The target is the S-protein homolog from Saponaria officinalis: MNSYKKINAFILTLFLLSNVFITSSCSSSIQDNNDVSKVVPNLHFCYSLMPNTLIHIANYLNQGAALTVHCKSKDDDLGTQILDFGRYFEFRFKPNFWGTTLFYCDFSWSGGKQHIDIYKYKRDLHRCCDNCVWNVDNMGMHGINKFTIKSDVEFTWNTTI

The starting antibody Fv, with its heavy (HC) and light (LC) chains each numbered sequentially, is: VH: QVQLVQSGAEVKKPGSSVKVSCKASGGTLSKYYISWVRQAPGQGLEWMGGIISAARLINYAQKFQGRVTITADESTSTAYMELSSLRSEDTAVYYCARGALLILFDTRMAIWGQGTMVTVSS VL: DIQMTQSPSTLSASVGDRVTITCRASQSISDYLAWYQQKPGKAPKLLIYKADKLESGVPSRFSGSGSGTEFTLTISSLQPDDFATYYCQQYDFLPYTFGGGTKVEIK

In silico complex, binder last:
């Protein structure tokens, strides 16, 4: 009797199909590829693998504290920025072909400091796509997901010493 | 108290475009998520897209991708929604709504414009 | 897209009744659910956000509950001002989507 083999194959197919990512924005080609190895819970994908990308970093520290930001990549030093409340720093780039583009920033203010990767291609392409917004407040640095408009990457201040 | 004041009703022919404005009175728009929502006569609500203009962050519902353009003018505290290639089924009241608190990106639609009726007929 | 199924579509009630409206999401939306009231010719008015939080200026007879996929709006004692159409809306994930509405009519 082969009915339970067919049931098991059907159940496995349903699990594989149900574990394949579901997207509303960029998926017409995905029906031919049902391998979902390493797909994270993010159900959206960017429209491009190398979008012209904007990083936006805004100071929302309480009581008007100024924020110092210094961002670099392997090849670029973007200089030190001092941001008053409500001010922001932006820069644009196109991710490299190999998907290894990295920018990192040092943040400091009277209440703390931190070093973070403000942009990592593998982390950020499918969470913020072409517009990666960071709000900085007394609790830390909050990276905003473009597809939910909520923070999904969080860093806290180092206040030791 | 912030109010959102929209442009007046419009009558359009099929194939044309409409641009609806949404101006903040007593506040600003640029650091808030501004949503555009439409409602056909006797029908429910449909989200079309949204913008945080200070961060240049713009989203469109896939249904309207390629026909809708959402912009803002920070100097006048005014957001705009333009819908092109109009069809009779685009006849609706178009609303803007202000959501996100500056630092929380809270996108609940707490403040609504009065609505703009757009009628598409030949 | 996350489908929002709202029930009932129409509800007849009298002043003083306890009214319950339900909303189901096609996938988990955590607690990112809002309820709106709309009267004919008017913009929607936010009542409840984050599933159970009362918006400022909304009467305490309105309450919300639920998380995940199942949500409820309750009016503890219906008032004449409460005859309107009610919409649920998810704001967990773009595109934001609304339920089909529940019209609360006078019996």

Every structure and binding effect described here is predicted by computation, not measured.

## Round 1

It would seem that HC R56N with HC L57N leaves predicted affinity lower. In CDR-H2, HC R56 pairs with target E90 and packs against L54, whereas asparagine keeps only the backbone hydrogen bond to target N131. HC position 57 trades target I149 for N131 and V133 as the binder shifts. Losing the salt bridge plausibly contributes, even though the arginine sits near the positive target R92.

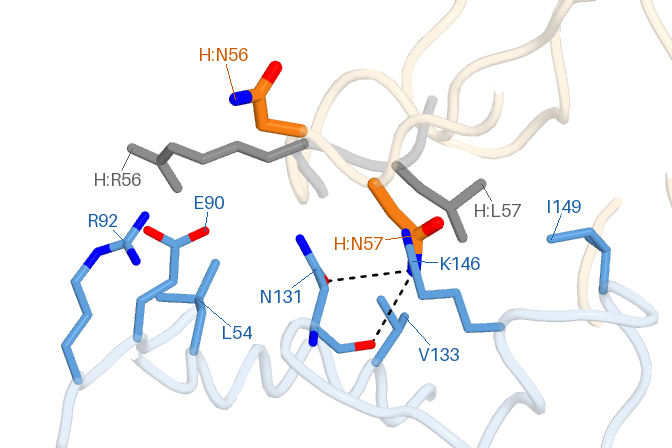
HC R56N and L57N near target E90, N131 and I149, with old side chains gray, new ones orange and target residues blue. Dashes in these pictures mark polar contacts in a single prediction; the text follows the consensus of the predictions, so the two can differ.

## Round 2

What HC F105L with LC F93H, L94V and Y96K produces is much weaker predicted binding. The binder moves, and both HC 105 and LC 94 lose target I149, while LC 93 loses target H44. A new hydrogen bond from LC K96 to the target T148 backbone apparently cannot offset the reduced hydrophobic packing.

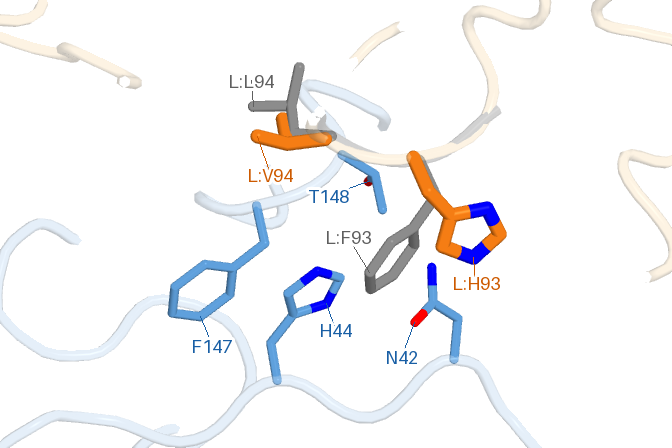
LC F93H and L94V near target H44, F147 and T148, with the old binder overlaid on the new pose.

## Round 3

The variant carrying HC L102F and LC L94I is predicted to be less able to bind. HC 102 moves from target Y60 to N135, and CDR-H2 loses contacts with target L54, H56 and N131. LC I94 retains target F147 but loses I149, as valine did, suggesting that a β-branched side chain reaches this patch less well.

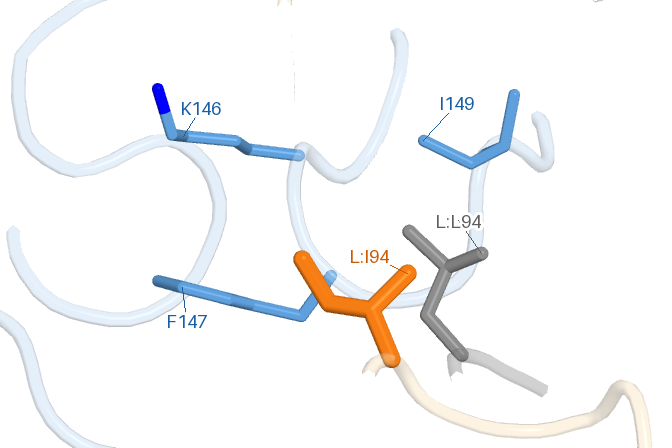
LC L94I beside target F147 and I149.

## Round 4

With HC A54S, HC I58V and LC D52S, the binder is expected to bind more strongly. HC S54 packs against target Y88, which alanine only grazed, while the other two positions have little or no contact. The pose adjusts, gaining some packing and losing some, so the contacts offer no clear explanation. This variant becomes the current lead.

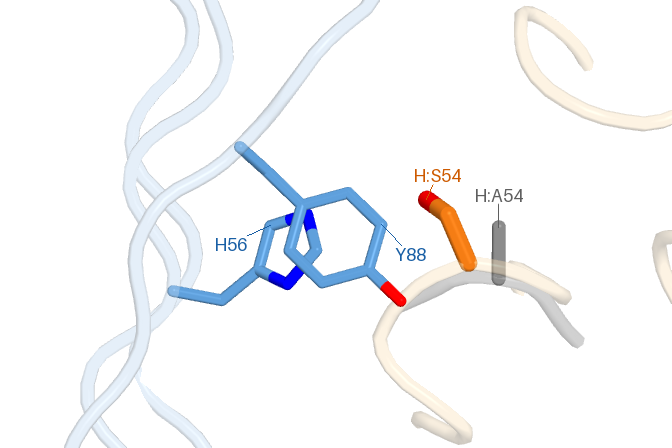
HC A54S beside target H56 and Y88.

## Round 5

HC R56L with HC N59D appears to leave computed affinity far lower. Leucine cannot form the salt bridge to target E90, and HC D59 loses the hydrogen bond to the target K146 backbone, probably because aspartate lacks asparagine's amide donor. Two polar links disappear together, and the binder shifts.

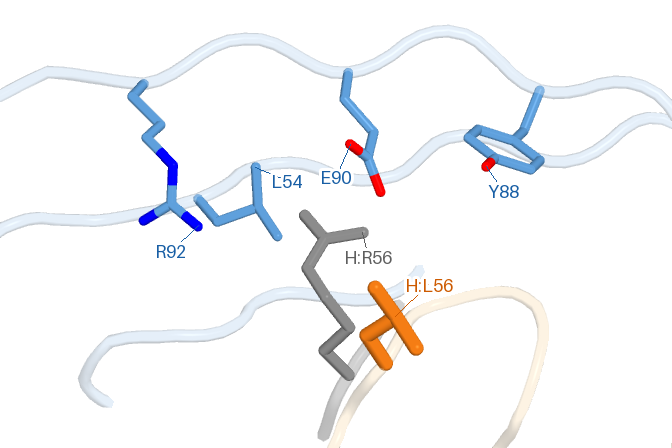
HC R56L near target E90 and R92.

## Round 6

HC Y33V, HC N59Q and LC Q27N together produce much weaker predicted binding. Valine replaces the CDR-H1 ring that rests on target I149, and glutamine lengthens the side chain bonded to target K146. LC Q27 has no steady contact in this lead. The variant cannot be placed reliably, so its contacts are unknown.

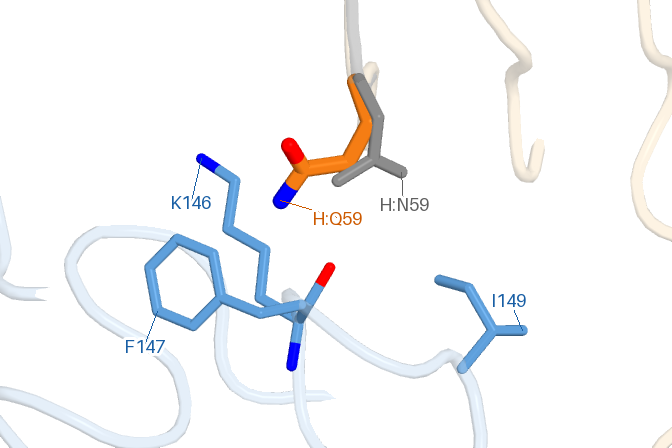
HC N59Q near target K146, with the variant overlaid on the earlier pose.

## Round 7

The HC G99M and F105G variant is predicted to be better able to bind, and becomes the current lead. HC M99 makes no steady target contact, and glycine gives up the phenylalanine's packing on target H142, I144 and S151. The binder resettles, and HC S54 gains a hydrogen bond to target H56. These CDR-H3 changes may therefore act indirectly, through loop shape.

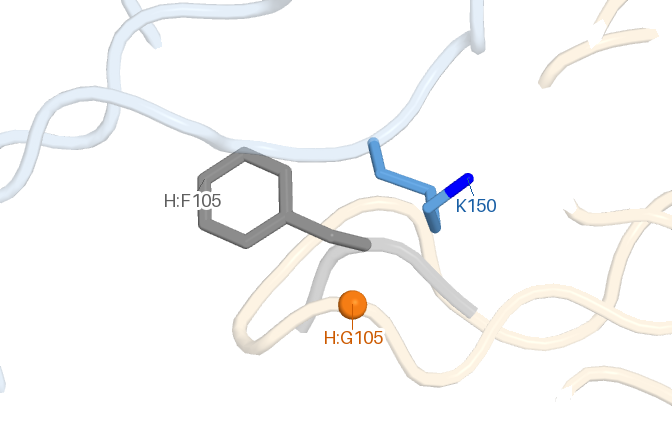
HC F105G near target K150, with the old binder overlaid on the new pose.

## Round 8

Given HC N59Q, LC F93V and LC L94F, the binder is expected to bind far less strongly. HC Q59 still bonds to target K146, so the visible losses lie mainly in CDR-L3. LC V93 abandons target H44, F147 and T148, while LC F94 packs well but loses the backbone hydrogen bond to F147. The original pair seems to fit this target loop better.

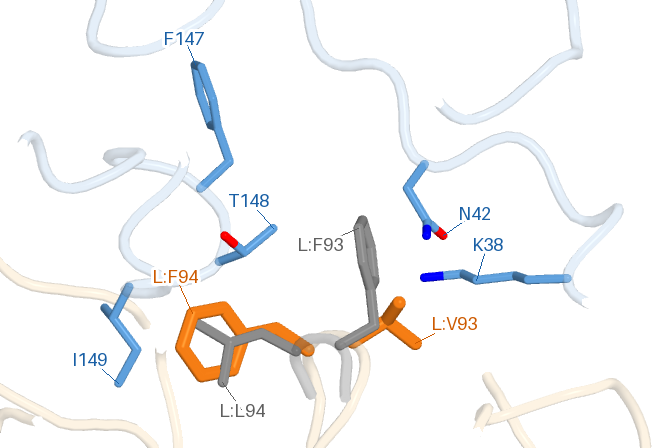
LC F93V and L94F near target N42, F147 and I149, with the old binder overlaid on the new pose.

## Round 9

It would seem that HC S53P, L102S and I103G with LC Y96F leave predicted affinity higher. HC 102 exchanges packing on target I149 for packing and a hydrogen bond at target S151, whose backbone suits a small polar partner. HC G103 largely releases target H142, and HC P53 and LC F96 make little or no contact. The new bond may help, though its effect is not isolated. All four changes enter the current lead.

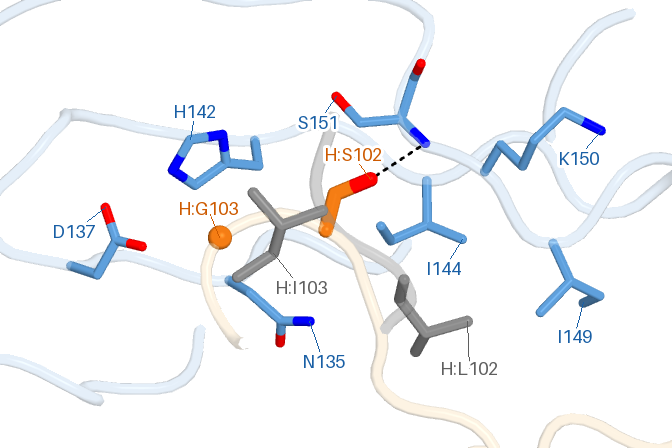
HC L102S and I103G near target H142, I149 and S151.

## Round 10

What HC S30H, L57Y and L101F produce is much weaker predicted binding. All three add contacts: HC H30 with target Y60, HC Y57 with target I149 and the K146 backbone, and HC F101 with target I144 and I149. However, the hydrogen bonds from HC S54 to target H56 and HC A55 to target N131 vanish, suggesting that the added bulk unseats CDR-H2.

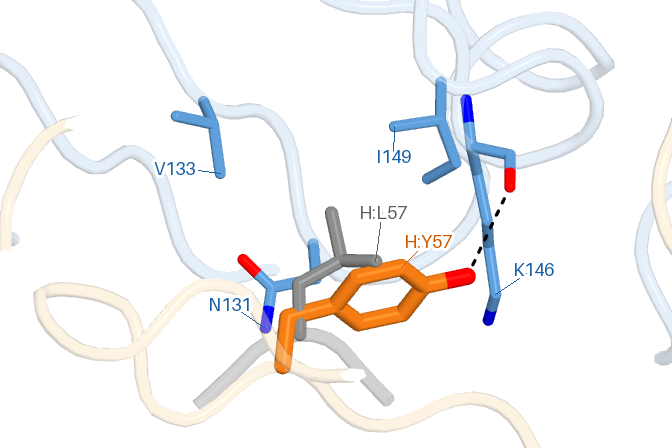
HC L57Y among target N131, K146 and I149.

## Round 11

The variant with HC Y33K, V58T and S102K plus LC F96I is predicted to be far less able to bind, and no dependable pose emerges. Lysines replace both the ring on target I149 and the serine bonded to target S151. Positive charge may be unwelcome near target K146 and K150, but this is conjecture.

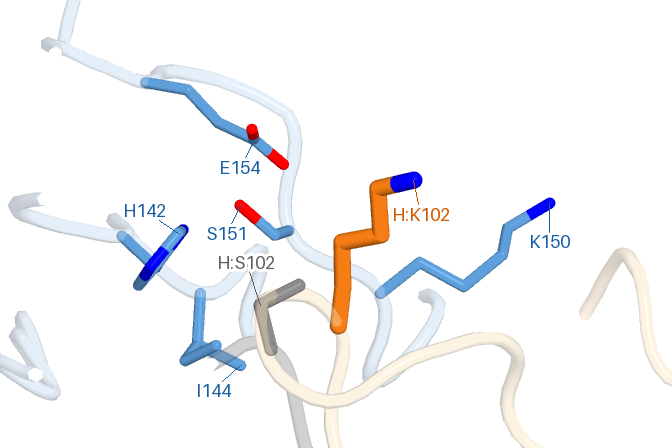
HC S102K near target K150 and S151.

## Round 12

If changed by HC L57F, HC S102W and LC Y32K, the binder is expected to bind much less strongly. HC F57 adds packing on target V133 and I149, but HC W102 loses the hydrogen bond to target S151. LC K32 replaces a ring lying against target K150 with a like charge that only brushes it. These losses likely outweigh the extra packing.

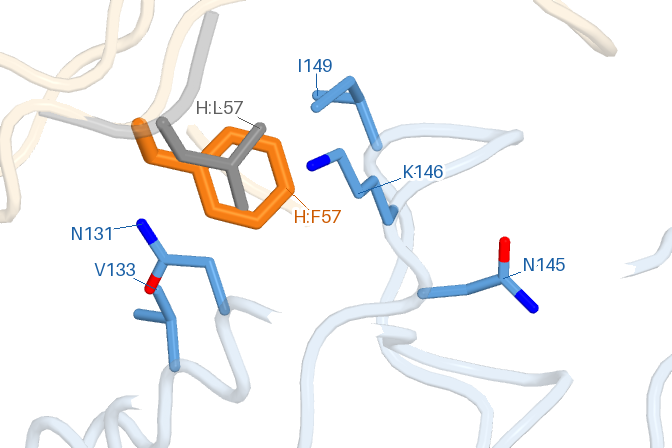
HC L57F among target N131, V133, K146 and I149.

## Round 13

HC K31G with LC F96Y seems to leave predicted affinity about where it was, and the current lead stays. HC G31 loses packing on target Y60 but keeps the backbone hydrogen bond, which needs no side chain. LC 96 remains marginal with either ring, and contacts elsewhere are both gained and lost.

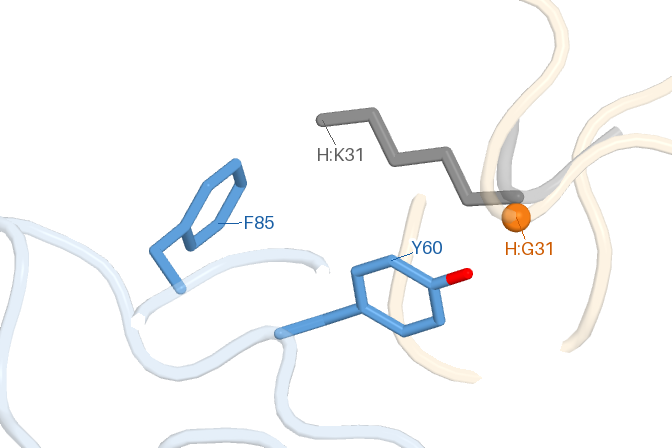
HC K31G near target Y60 and F85.

## Round 14

HC V58I with HC G103W produces essentially unaltered predicted binding, so neither is kept. HC 58 still just grazes target K146. The tryptophan packs broadly on target Y60, N135, D137 and H142, but HC S54 loses its hydrogen bond to target H56, and the two effects may cancel.

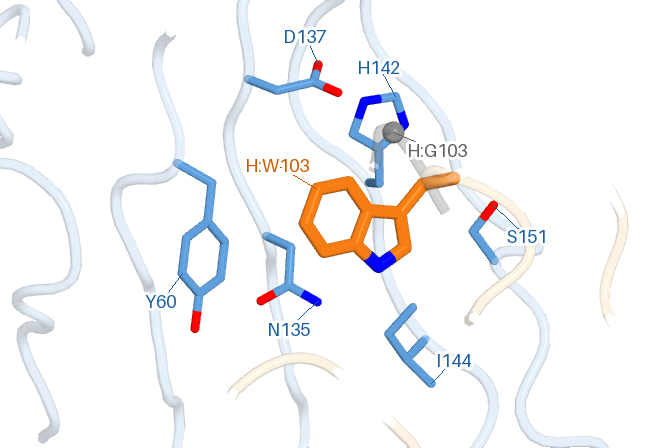
HC G103W among target Y60, N135, D137 and H142.

## Round 15

The HC L57V and L101F variant is predicted to be less able to bind. The shorter valine loses target K146, while HC F101 again packs on target I144 and I149. As in round 10, HC A55 loses its bond to target N131. Both rounds alter HC 57 and 101, so either position could be responsible.

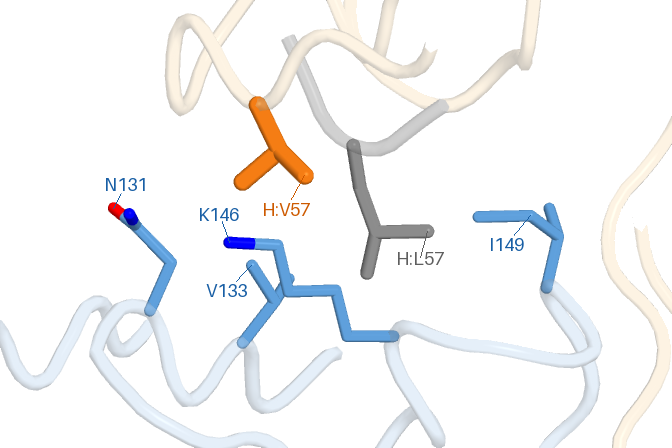
HC L57V near target N131 and K146.

## Round 16

With HC Y33I, S54D and L57S plus LC D92L, the binder is expected to bind far less strongly. The changes affect partners of target I149, H56, N131 and K146, and remove the acid paired with target K150. The pose is too uncertain to show which matters most.

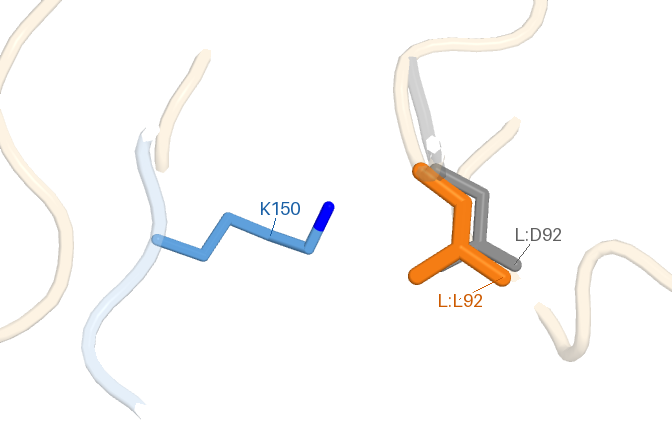
LC D92L near target K150, with the variant overlaid on the earlier pose.

## Final design and target preferences

The best design is the round 9 lead, with a confidently modelled interface and far stronger predicted binding than the start. It carries HC S53P, A54S, I58V, G99M, L102S, I103G and F105G, with LC D52S and Y96F.

Its sequence is: VH: QVQLVQSGAEVKKPGSSVKVSCKASGGTLSKYYISWVRQAPGQGLEWMGGIIPSARLVNYAQKFQGRVTITADESTSTAYMELSSLRSEDTAVYYCARMALSGLGDTRMAIWGQGTMVTVSS VL: DIQMTQSPSTLSASVGDRVTITCRASQSISDYLAWYQQKPGKAPKLLIYKASKLESGVPSRFSGSGSGTEFTLTISSLQPDDFATYYCQQYDFLPFTFGGGTKVEIK

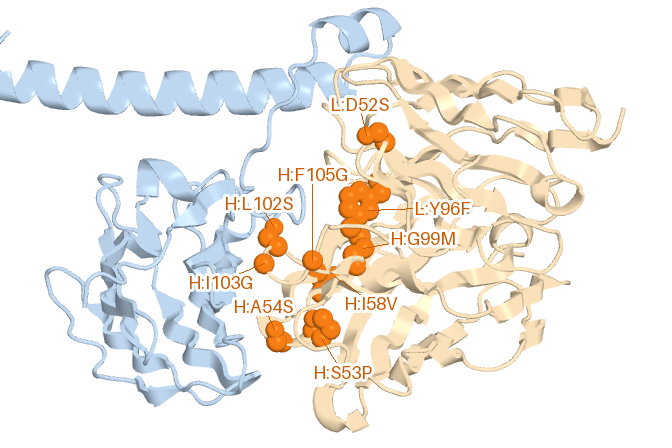
The final complex, with the target pale blue, the binder pale orange and side chains that differ from the start as orange spheres.

Because every round combines changes, individual preferences are inferences. Along the target loop from K146 to S151, the predictions favor an amide at HC 59 for the K146 backbone, tyrosine at HC 33 on I149, and serine at HC 102 for S151. They also favor LC Y32 and the acidic LC D92 at target K150, with LC F93 against target H44 and T148 and LC L94 against target F147 and I149.

On the target's strands, they favor HC S54 bonded to H56, the HC A55 backbone bonded to N131, a positive HC R56 opposite E90, and a medium-sized leucine at HC 57. Glycine serves at HC 105, and HC 31 and 103 appear tolerant of size.

The predictions argue against replacing HC Y33, since all three attempts lack a reliable pose. They also disfavor giving up either salt bridge, placing lysine or large rings at HC 102, and adding packing at the expense of the CDR-H2 hydrogen bonds.